# A nanobody against a Clostridium multidrug resistance operon repressor

The target is a multidrug resistance operon repressor from Clostridium. The site combines a largely hydrophobic patch between helices with a charged stretch running from a helix into a strand.

Target sequence: MENSKASVLIKLTNSIYRCTQMYVDKKLKKFNLTTGTYPYILVLKRREGINQNELSRELNVDKSLCSRTIKRLIGLNYIRMEENKEDIRAHKLYITNKAEDVMPKIVKIIQEWIHILVQGTDEQEIAISIEFLERVLKNGTIYREKYCERMKKIE

Starting nanobody: EVQLQASGGGFVQPGGSLRLSCAASGYNFYFFPIGWFRQAPGKEREFVSAIDTLLNDATYYADSVKGRFTISRDNSKNTVYLQMNSLRAEDTATYYCAPAKEKRGRMTADGYDYWGQGTQVTVSS

Modelled complex:
Amino acid sequence: MENSKASVLIKLTNSIYRCTQMYVDKKLKKFNLTTGTYPYILVLKRREGINQNELSRELNVDKSLCSRTIKRLIGLNYIRMEENKEDIRAHKLYITNKAEDVMPKIVKIIQEWIHILVQGTDEQEIAISIEFLERVLKNGTIYREKYCERMKKIE
Amino acid sequence: EVQLQASGGGFVQPGGSLRLSCAASGYNFYFFPIGWFRQAPGKEREFVSAIDTLLNDATYYADSVKGRFTISRDNSKNTVYLQMNSLRAEDTATYYCAPAKEKRGRMTADGYDYWGQGTQVTVSS
Repeated sequence: MENSKASVLIKLTNSIYRCTQMYVDKKLKKFNLTTGTYPYILVLKRREGINQNELSRELNVDKSLCSRTIKRLIGLNYIRMEENKEDIRAHKLYITNKAEDVMPKIVKIIQEWIHILVQGTDEQEIAISIEFLERVLKNGTIYREKYCERMKKIE
Repeated sequence: EVQLQASGGGFVQPGGSLRLSCAASGYNFYFFPIGWFRQAPGKEREFVSAIDTLLNDATYYADSVKGRFTISRDNSKNTVYLQMNSLRAEDTATYYCAPAKEKRGRMTADGYDYWGQGTQVTVSS
């Protein structure tokens, strides 16, 4: 079938992510952070006191990976957990002062990478591309949430 | 160090309009929401509106201003505007802009120690 332009979507997004890892992981190594871990801190800076399920949903990562990554970031003293003794699912997550201190450096590194990636593009091209990618992401998220809903019934 | 500056306040009759501006300087505001907050004498600061560039300019409004106020960002992404229409006496306050975050399901200002001079909005008959 002649759906050739859409067929490269997965290749392109995967390749962009790998380029991102090469740049970002190198620059964040001194903070013991990676492309896969810094977004946890960024989300919690923007949304203090959310629980693990909310964080997993916003980052589009499965619950077990999310749990392991949170545990690692707590061990690095980037994240802290506020215990809810009556509802363990409602444990609230916060960033630490250590995370606050490195946040400007993280943001600067990511902005530098974004600047490199969008060289030679204009605002219209960027806006159209974002709308397209948002629709693609929404389709994937709806599909994944449908299967996650079925898994919750087993617990 | 102040990185966000609010301006555009004034005196207006009930039912009138004003447009506030929040100019960013040295702020990396692409990754964090920019919010408008207000404080009337003797009252606590309260959230008014926010715009989040990272979420494709998603907008948020307090219930008390929905349908009357519109938050927007210009193409330069260095200025955030609050268009306030159908103003009421209850909207009289000093308005501040600050980085915003969500805490316990509510939008709050993010670590902004100095609220600057703010800009006064006075709605009187």

Every structure and outcome here comes from computation, not experiment. Numbering is sequential along each chain and follows no antibody scheme.

Initially, the binder's CDR1 rests Phe31 and Phe32 against target Leu42, Val107 and their neighbours. Asp52 in CDR2 pairs with target Arg46, and CDR3 runs along target Arg46 to Glu48. Each variant is built from the best design so far, the baseline.

## Variant 1

If you change leucine 55 to threonine, glutamate 102 to leucine and arginine 104 to aspartate, predicted binding goes up. Thr55 in CDR2 hydrogen-bonds to target Arg46. In CDR3, Leu102 gives up a salt bridge to target Arg47 but keeps its backbone hydrogen bonds. Asp104 replaces a like-charge encounter with target Lys92 by a salt bridge, and hydrogen-bonds to target Tyr94 and the Glu48 backbone. The charge reversal plausibly helps, though it is not isolated. All three substitutions carry forward.

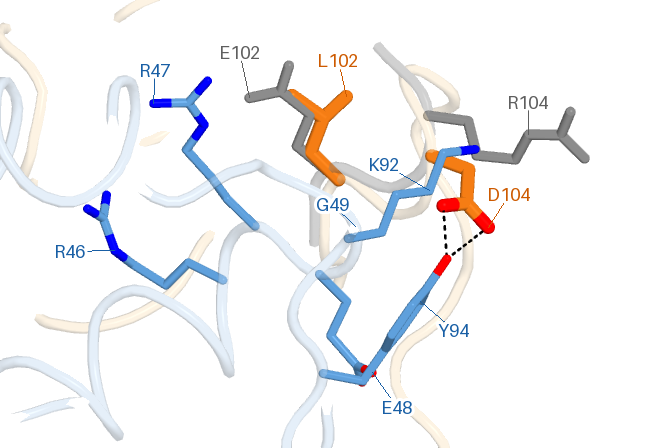
Glutamate 102 to leucine and arginine 104 to aspartate near target Arg47, Glu48, Lys92 and Tyr94, with old side chains gray, new ones orange and target residues blue. Only one of the repeated predictions is pictured each time, with dashes for its possible hydrogen bonds; only those that persist from model to model count as bonds in the text.

## Variant 2

Changing phenylalanine 31 to tyrosine and lysine 101 to arginine sharply reduces predicted binding. The binder shifts, and residue 31 leaves target Val107 and Ile110 for Leu42. Arg101 keeps the salt bridge to target Glu48 but sits near the target's positive Lys45. Either that repulsion or a hydroxyl in a hydrophobic patch could be responsible. The baseline stands.

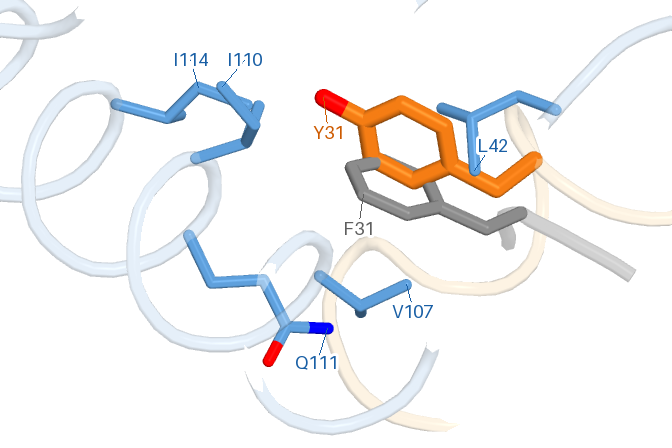
Phenylalanine 31 to tyrosine, with target Leu42, Val107 and Ile110.

## Variant 3

After changing proline 33 to valine and lysine 103 to histidine, the target should be bound about as well as by the baseline, according to the prediction. Val33 touches target Arg46 as proline does. His103 adds a hydrogen bond to target Glu48 and contact with Tyr94, perhaps offset by binder Phe32 leaving target Lys45 and Met103. Neither substitution is kept.

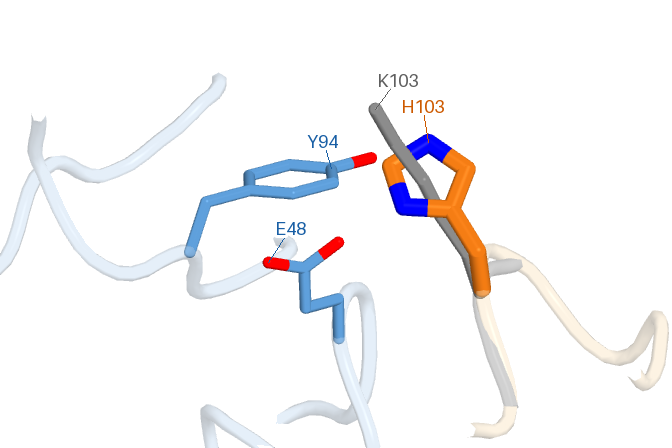
Lysine 103 to histidine, with target Glu48 and Tyr94.

## Variant 4

Compared with the baseline, the binder carrying proline 33 to methionine, threonine 55 to glutamate and lysine 103 to tyrosine gains predicted affinity. Tyr103 lies against target Glu48 and Tyr94, where lysine reaches only Glu48. Glu55 forms a salt bridge with target Arg46, albeit near the acidic Glu58, while Met33 only grazes Arg46. The broader aromatic packing may contribute. This becomes the baseline.

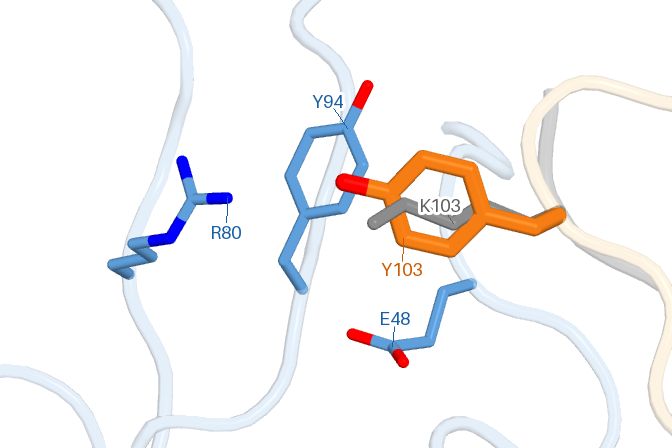
Lysine 103 to tyrosine, with target Glu48, Arg80 and Tyr94.

## Variant 5

Changing leucine 54 to glycine and glutamate 55 to threonine makes the modelled binder stickier. Gly54 largely lets go of target Arg46, and binder Asp52 now packs against that arginine. Thr55 trades the salt bridge for a hydrogen bond and removes a negative charge near target Glu58. Less crowding and less repulsion are both plausible explanations. Both substitutions are kept.

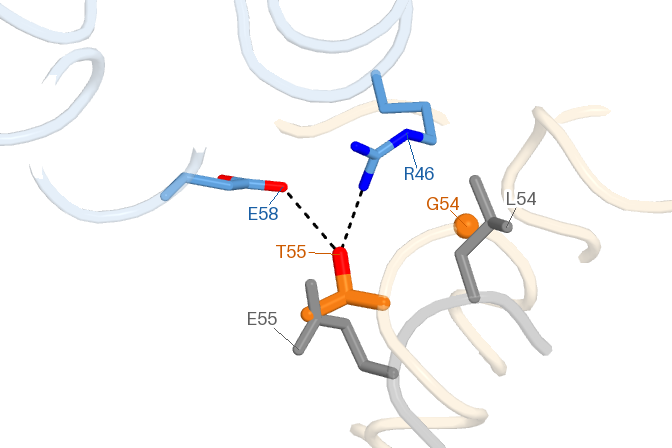
Leucine 54 to glycine and glutamate 55 to threonine, with target Arg46 and Glu58.

## Variant 6

With phenylalanine 29 to isoleucine, threonine 53 to valine and threonine 108 to isoleucine, computed binding strength seems level with the baseline. These positions, one in each CDR, make no lasting target contact before or after, which probably explains the indifference. The baseline is unchanged.

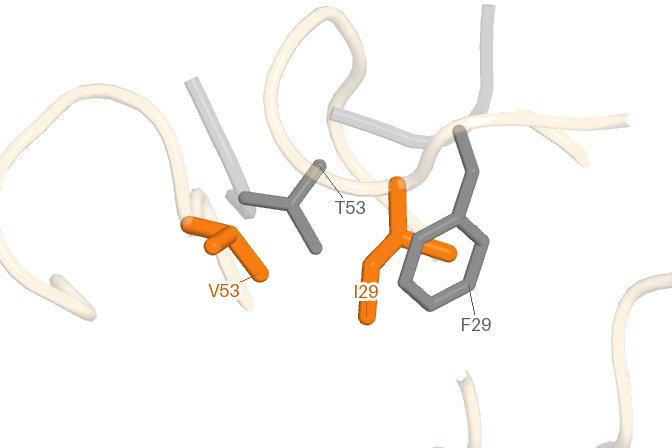
Phenylalanine 29 to isoleucine and threonine 53 to valine, with no target residue near enough to draw.

## Variant 7

If you change tyrosine 27 to arginine, aspartate 52 to lysine and threonine 55 to glycine, predicted binding falls steeply. Residue 27 in CDR1 leaves target Val107, Lys108 and Gln111 for His115. Lys52 pairs with target Glu58 but sets a positive charge beside Arg46, which also loses its hydrogen bond from binder residue 55. Stripping that arginine of partners is probably costly. None is retained.

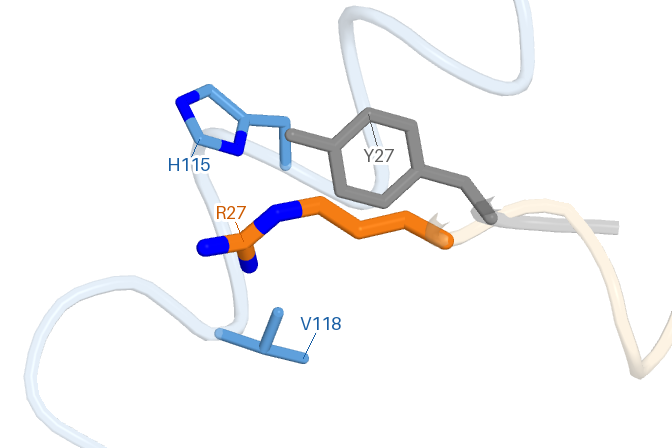
Tyrosine 27 to arginine near target His115 and Val118, with the old binder laid onto the new pose.

## Variant 8

Changing asparagine 28 to aspartate and tyrosine 103 to arginine reduces predicted binding. Residue 28 stays at the fringe. Arg103 preserves the packing and adds a salt bridge to target Glu48, but lies near target Arg80, while binder Phe32 loses target Met103. The new ion pair apparently cannot cover those costs. The baseline stays.

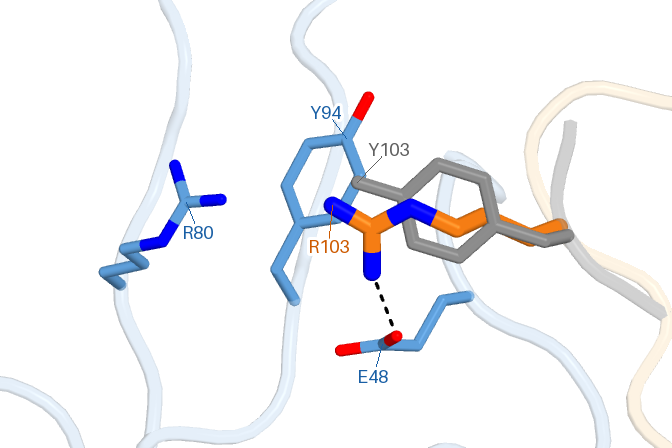
Tyrosine 103 to arginine, with target Glu48, Arg80 and Tyr94.

## Variant 9

Following aspartate 52 to asparagine, leucine 102 to alanine and tyrosine 103 to leucine, the target is expected to be bound far more weakly. Neutral Asn52 loses the salt bridge to target Arg46, and Leu103 keeps target Tyr94 but loses Glu48. Ala102 makes the same contacts as leucine, so suspicion falls mainly on the other two. All are dropped.

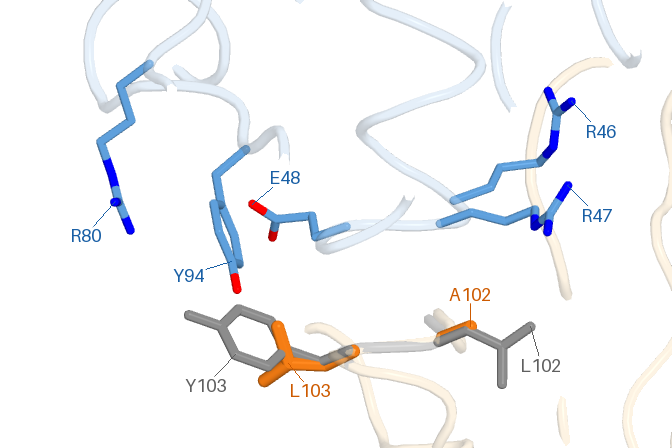
Leucine 102 to alanine and tyrosine 103 to leucine, with target Arg47, Glu48 and Tyr94.

## Variant 10

Against the baseline, the binder carrying phenylalanine 31 to valine and lysine 101 to tryptophan shows a large loss of predicted affinity. It cannot be placed reliably, so only the old contacts guide us. Valine is probably too short to span target Leu42, Val107 and Ile110, and tryptophan cannot replace the salt bridge to target Glu48. Neither carries forward.

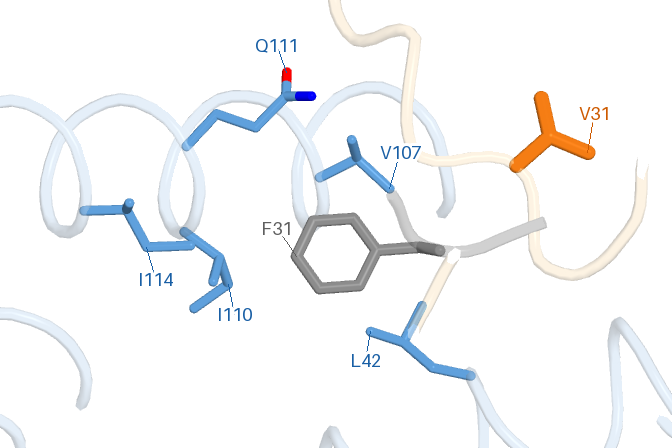
Phenylalanine 31 to valine, overlaid on the baseline pose, with target Leu42, Val107 and Ile110.

## Variant 11

Changing lysine 101 to glutamine, aspartate 104 to serine and aspartate 110 to serine leaves the modelled binder much less sticky. In the baseline, these CDR3 residues pair with target Glu48, Lys92 and Lys45, respectively. With all three neutral, no dependable binding mode emerges, suggesting that the salt bridges matter collectively. The baseline holds.

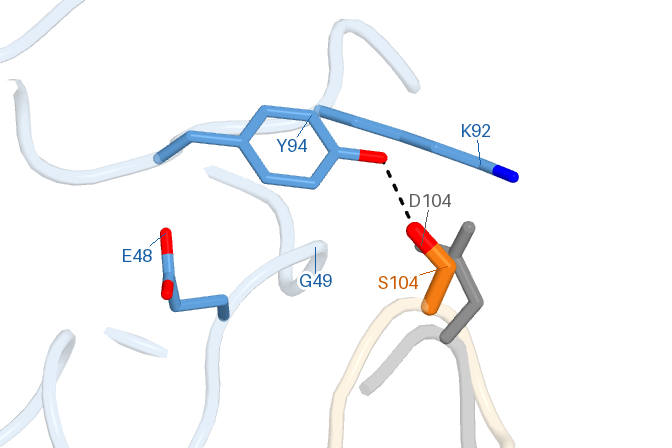
Aspartate 104 to serine, with target Glu48, Lys92 and Tyr94.

## Variant 12

With leucine 102 to glycine, tyrosine 103 to isoleucine and aspartate 104 to glutamate, computed binding strength seems far below the baseline. The new contacts are too uncertain to read. Glycine may loosen the backbone pairing with target Arg46 and Glu48, isoleucine lacks the ring, and glutamate may be too long for target Lys92 and Tyr94. The variant is discarded.

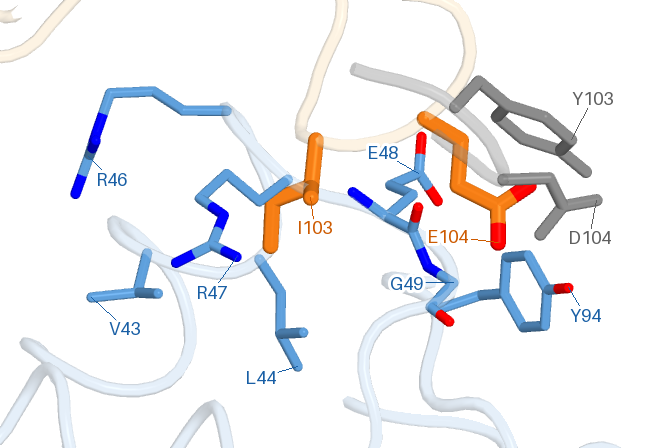
Tyrosine 103 to isoleucine and aspartate 104 to glutamate, overlaid on the baseline pose, with target Arg46, Glu48 and Tyr94.

## Variant 13

If you change tyrosine 30 to lysine, asparagine 56 to aspartate and aspartate 104 to asparagine, predicted binding goes down. Asn104 retains the hydrogen bonds but not the salt bridge to target Lys92, hinting that the charge itself helps. However, residue 56 also loses target Glu134, and residue 30 its glancing contact with target Gln111. None is adopted.

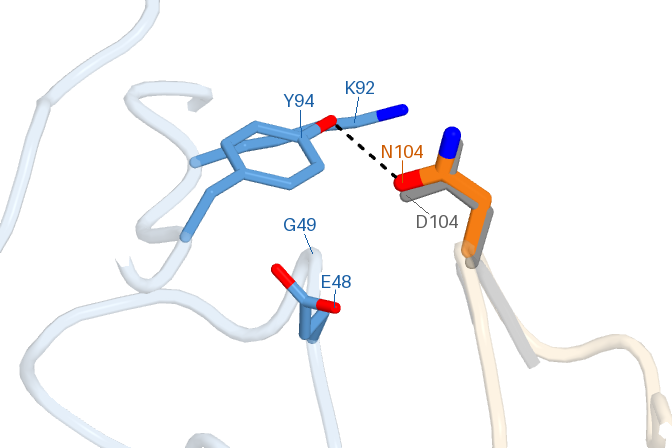
Aspartate 104 to asparagine, with target Glu48, Lys92 and Tyr94.

## Variant 14

Changing phenylalanine 31 to arginine, phenylalanine 32 to arginine and aspartate 52 to tyrosine greatly reduces predicted binding. No trustworthy complex results. Charged side chains probably suit target Leu42, Met103, Val107 and Ile110 much less than the rings do, and tyrosine cannot form the ion pair with target Arg46. The baseline remains.

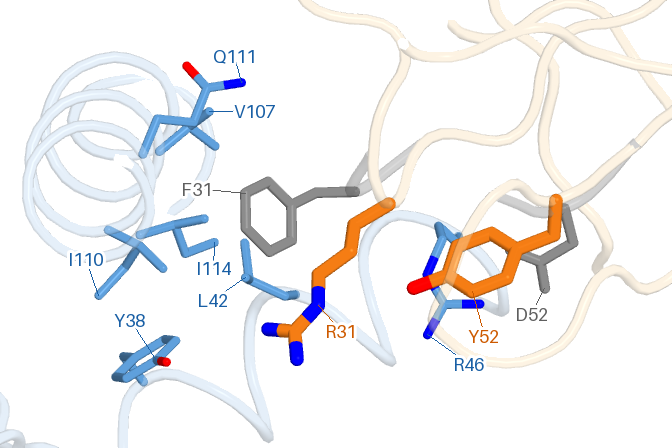
Phenylalanine 31 to arginine and aspartate 52 to tyrosine, overlaid on the baseline pose, with target Leu42, Arg46 and Val107.

## Variant 15

Following tyrosine 30 to phenylalanine, phenylalanine 31 to tryptophan and aspartate 52 to serine, the target is expected to be bound far less well. The binder moves: Phe30 reaches target Val107, but Trp31 makes no stable contact, perhaps being too bulky for the phenylalanine's site. Ser52 merely brushes target Arg46, without the salt bridge. These substitutions are not kept.

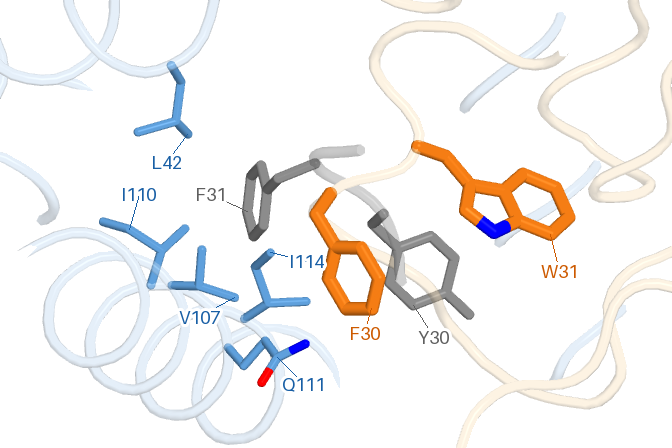
Tyrosine 30 to phenylalanine and phenylalanine 31 to tryptophan, with target Leu42, Val107 and Ile110.

## The resulting design

Variant 5 is the best overall, predicted to bind far better than the start, with moderate confidence in its interface. It carries proline 33 to methionine, leucine 54 to glycine, leucine 55 to threonine, glutamate 102 to leucine, lysine 103 to tyrosine and arginine 104 to aspartate.

Final sequence: EVQLQASGGGFVQPGGSLRLSCAASGYNFYFFMIGWFRQAPGKEREFVSAIDTGTNDATYYADSVKGRFTISRDNSKNTVYLQMNSLRAEDTATYYCAPAKLYDGRMTADGYDYWGQGTQVTVSS

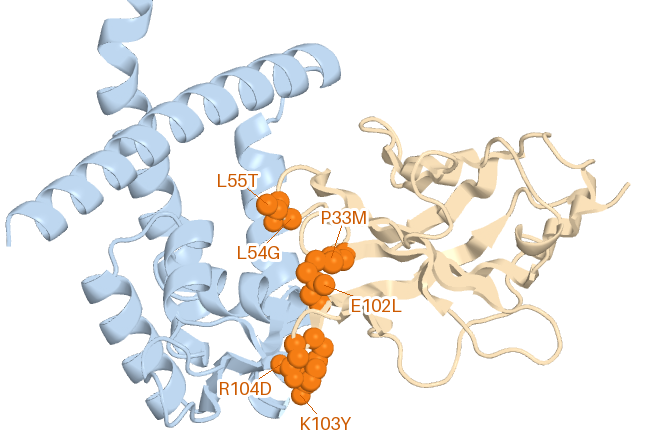
The final complex, with the target pale blue, the binder pale orange and side chains that differ from the start as orange spheres.

## What the target wants

Because the substitutions come in groups, preferences at single positions are inferences. On the helical patch around target Val107, the predictions favor aromatic side chains at binder positions 27, 31 and 32, especially phenylalanine at 31. Around target Arg46, they favor the binder's acidic Asp52, small Gly54 and neutral, hydrogen-bonding Thr55.

In CDR3, they favor backbone pairing through residues 102 and 104, with Tyr103 against target Glu48 and Tyr94. Binder Lys101, Asp104 and Asp110 supply the charges that complement target Glu48, Lys92 and Lys45.

The predictions argue against resizing or adding polarity to binder Phe31, removing the acid at 52, neutralizing the CDR3 salt bridges together, and placing positive charges beside target Lys45, Arg46, Arg80 or Lys92.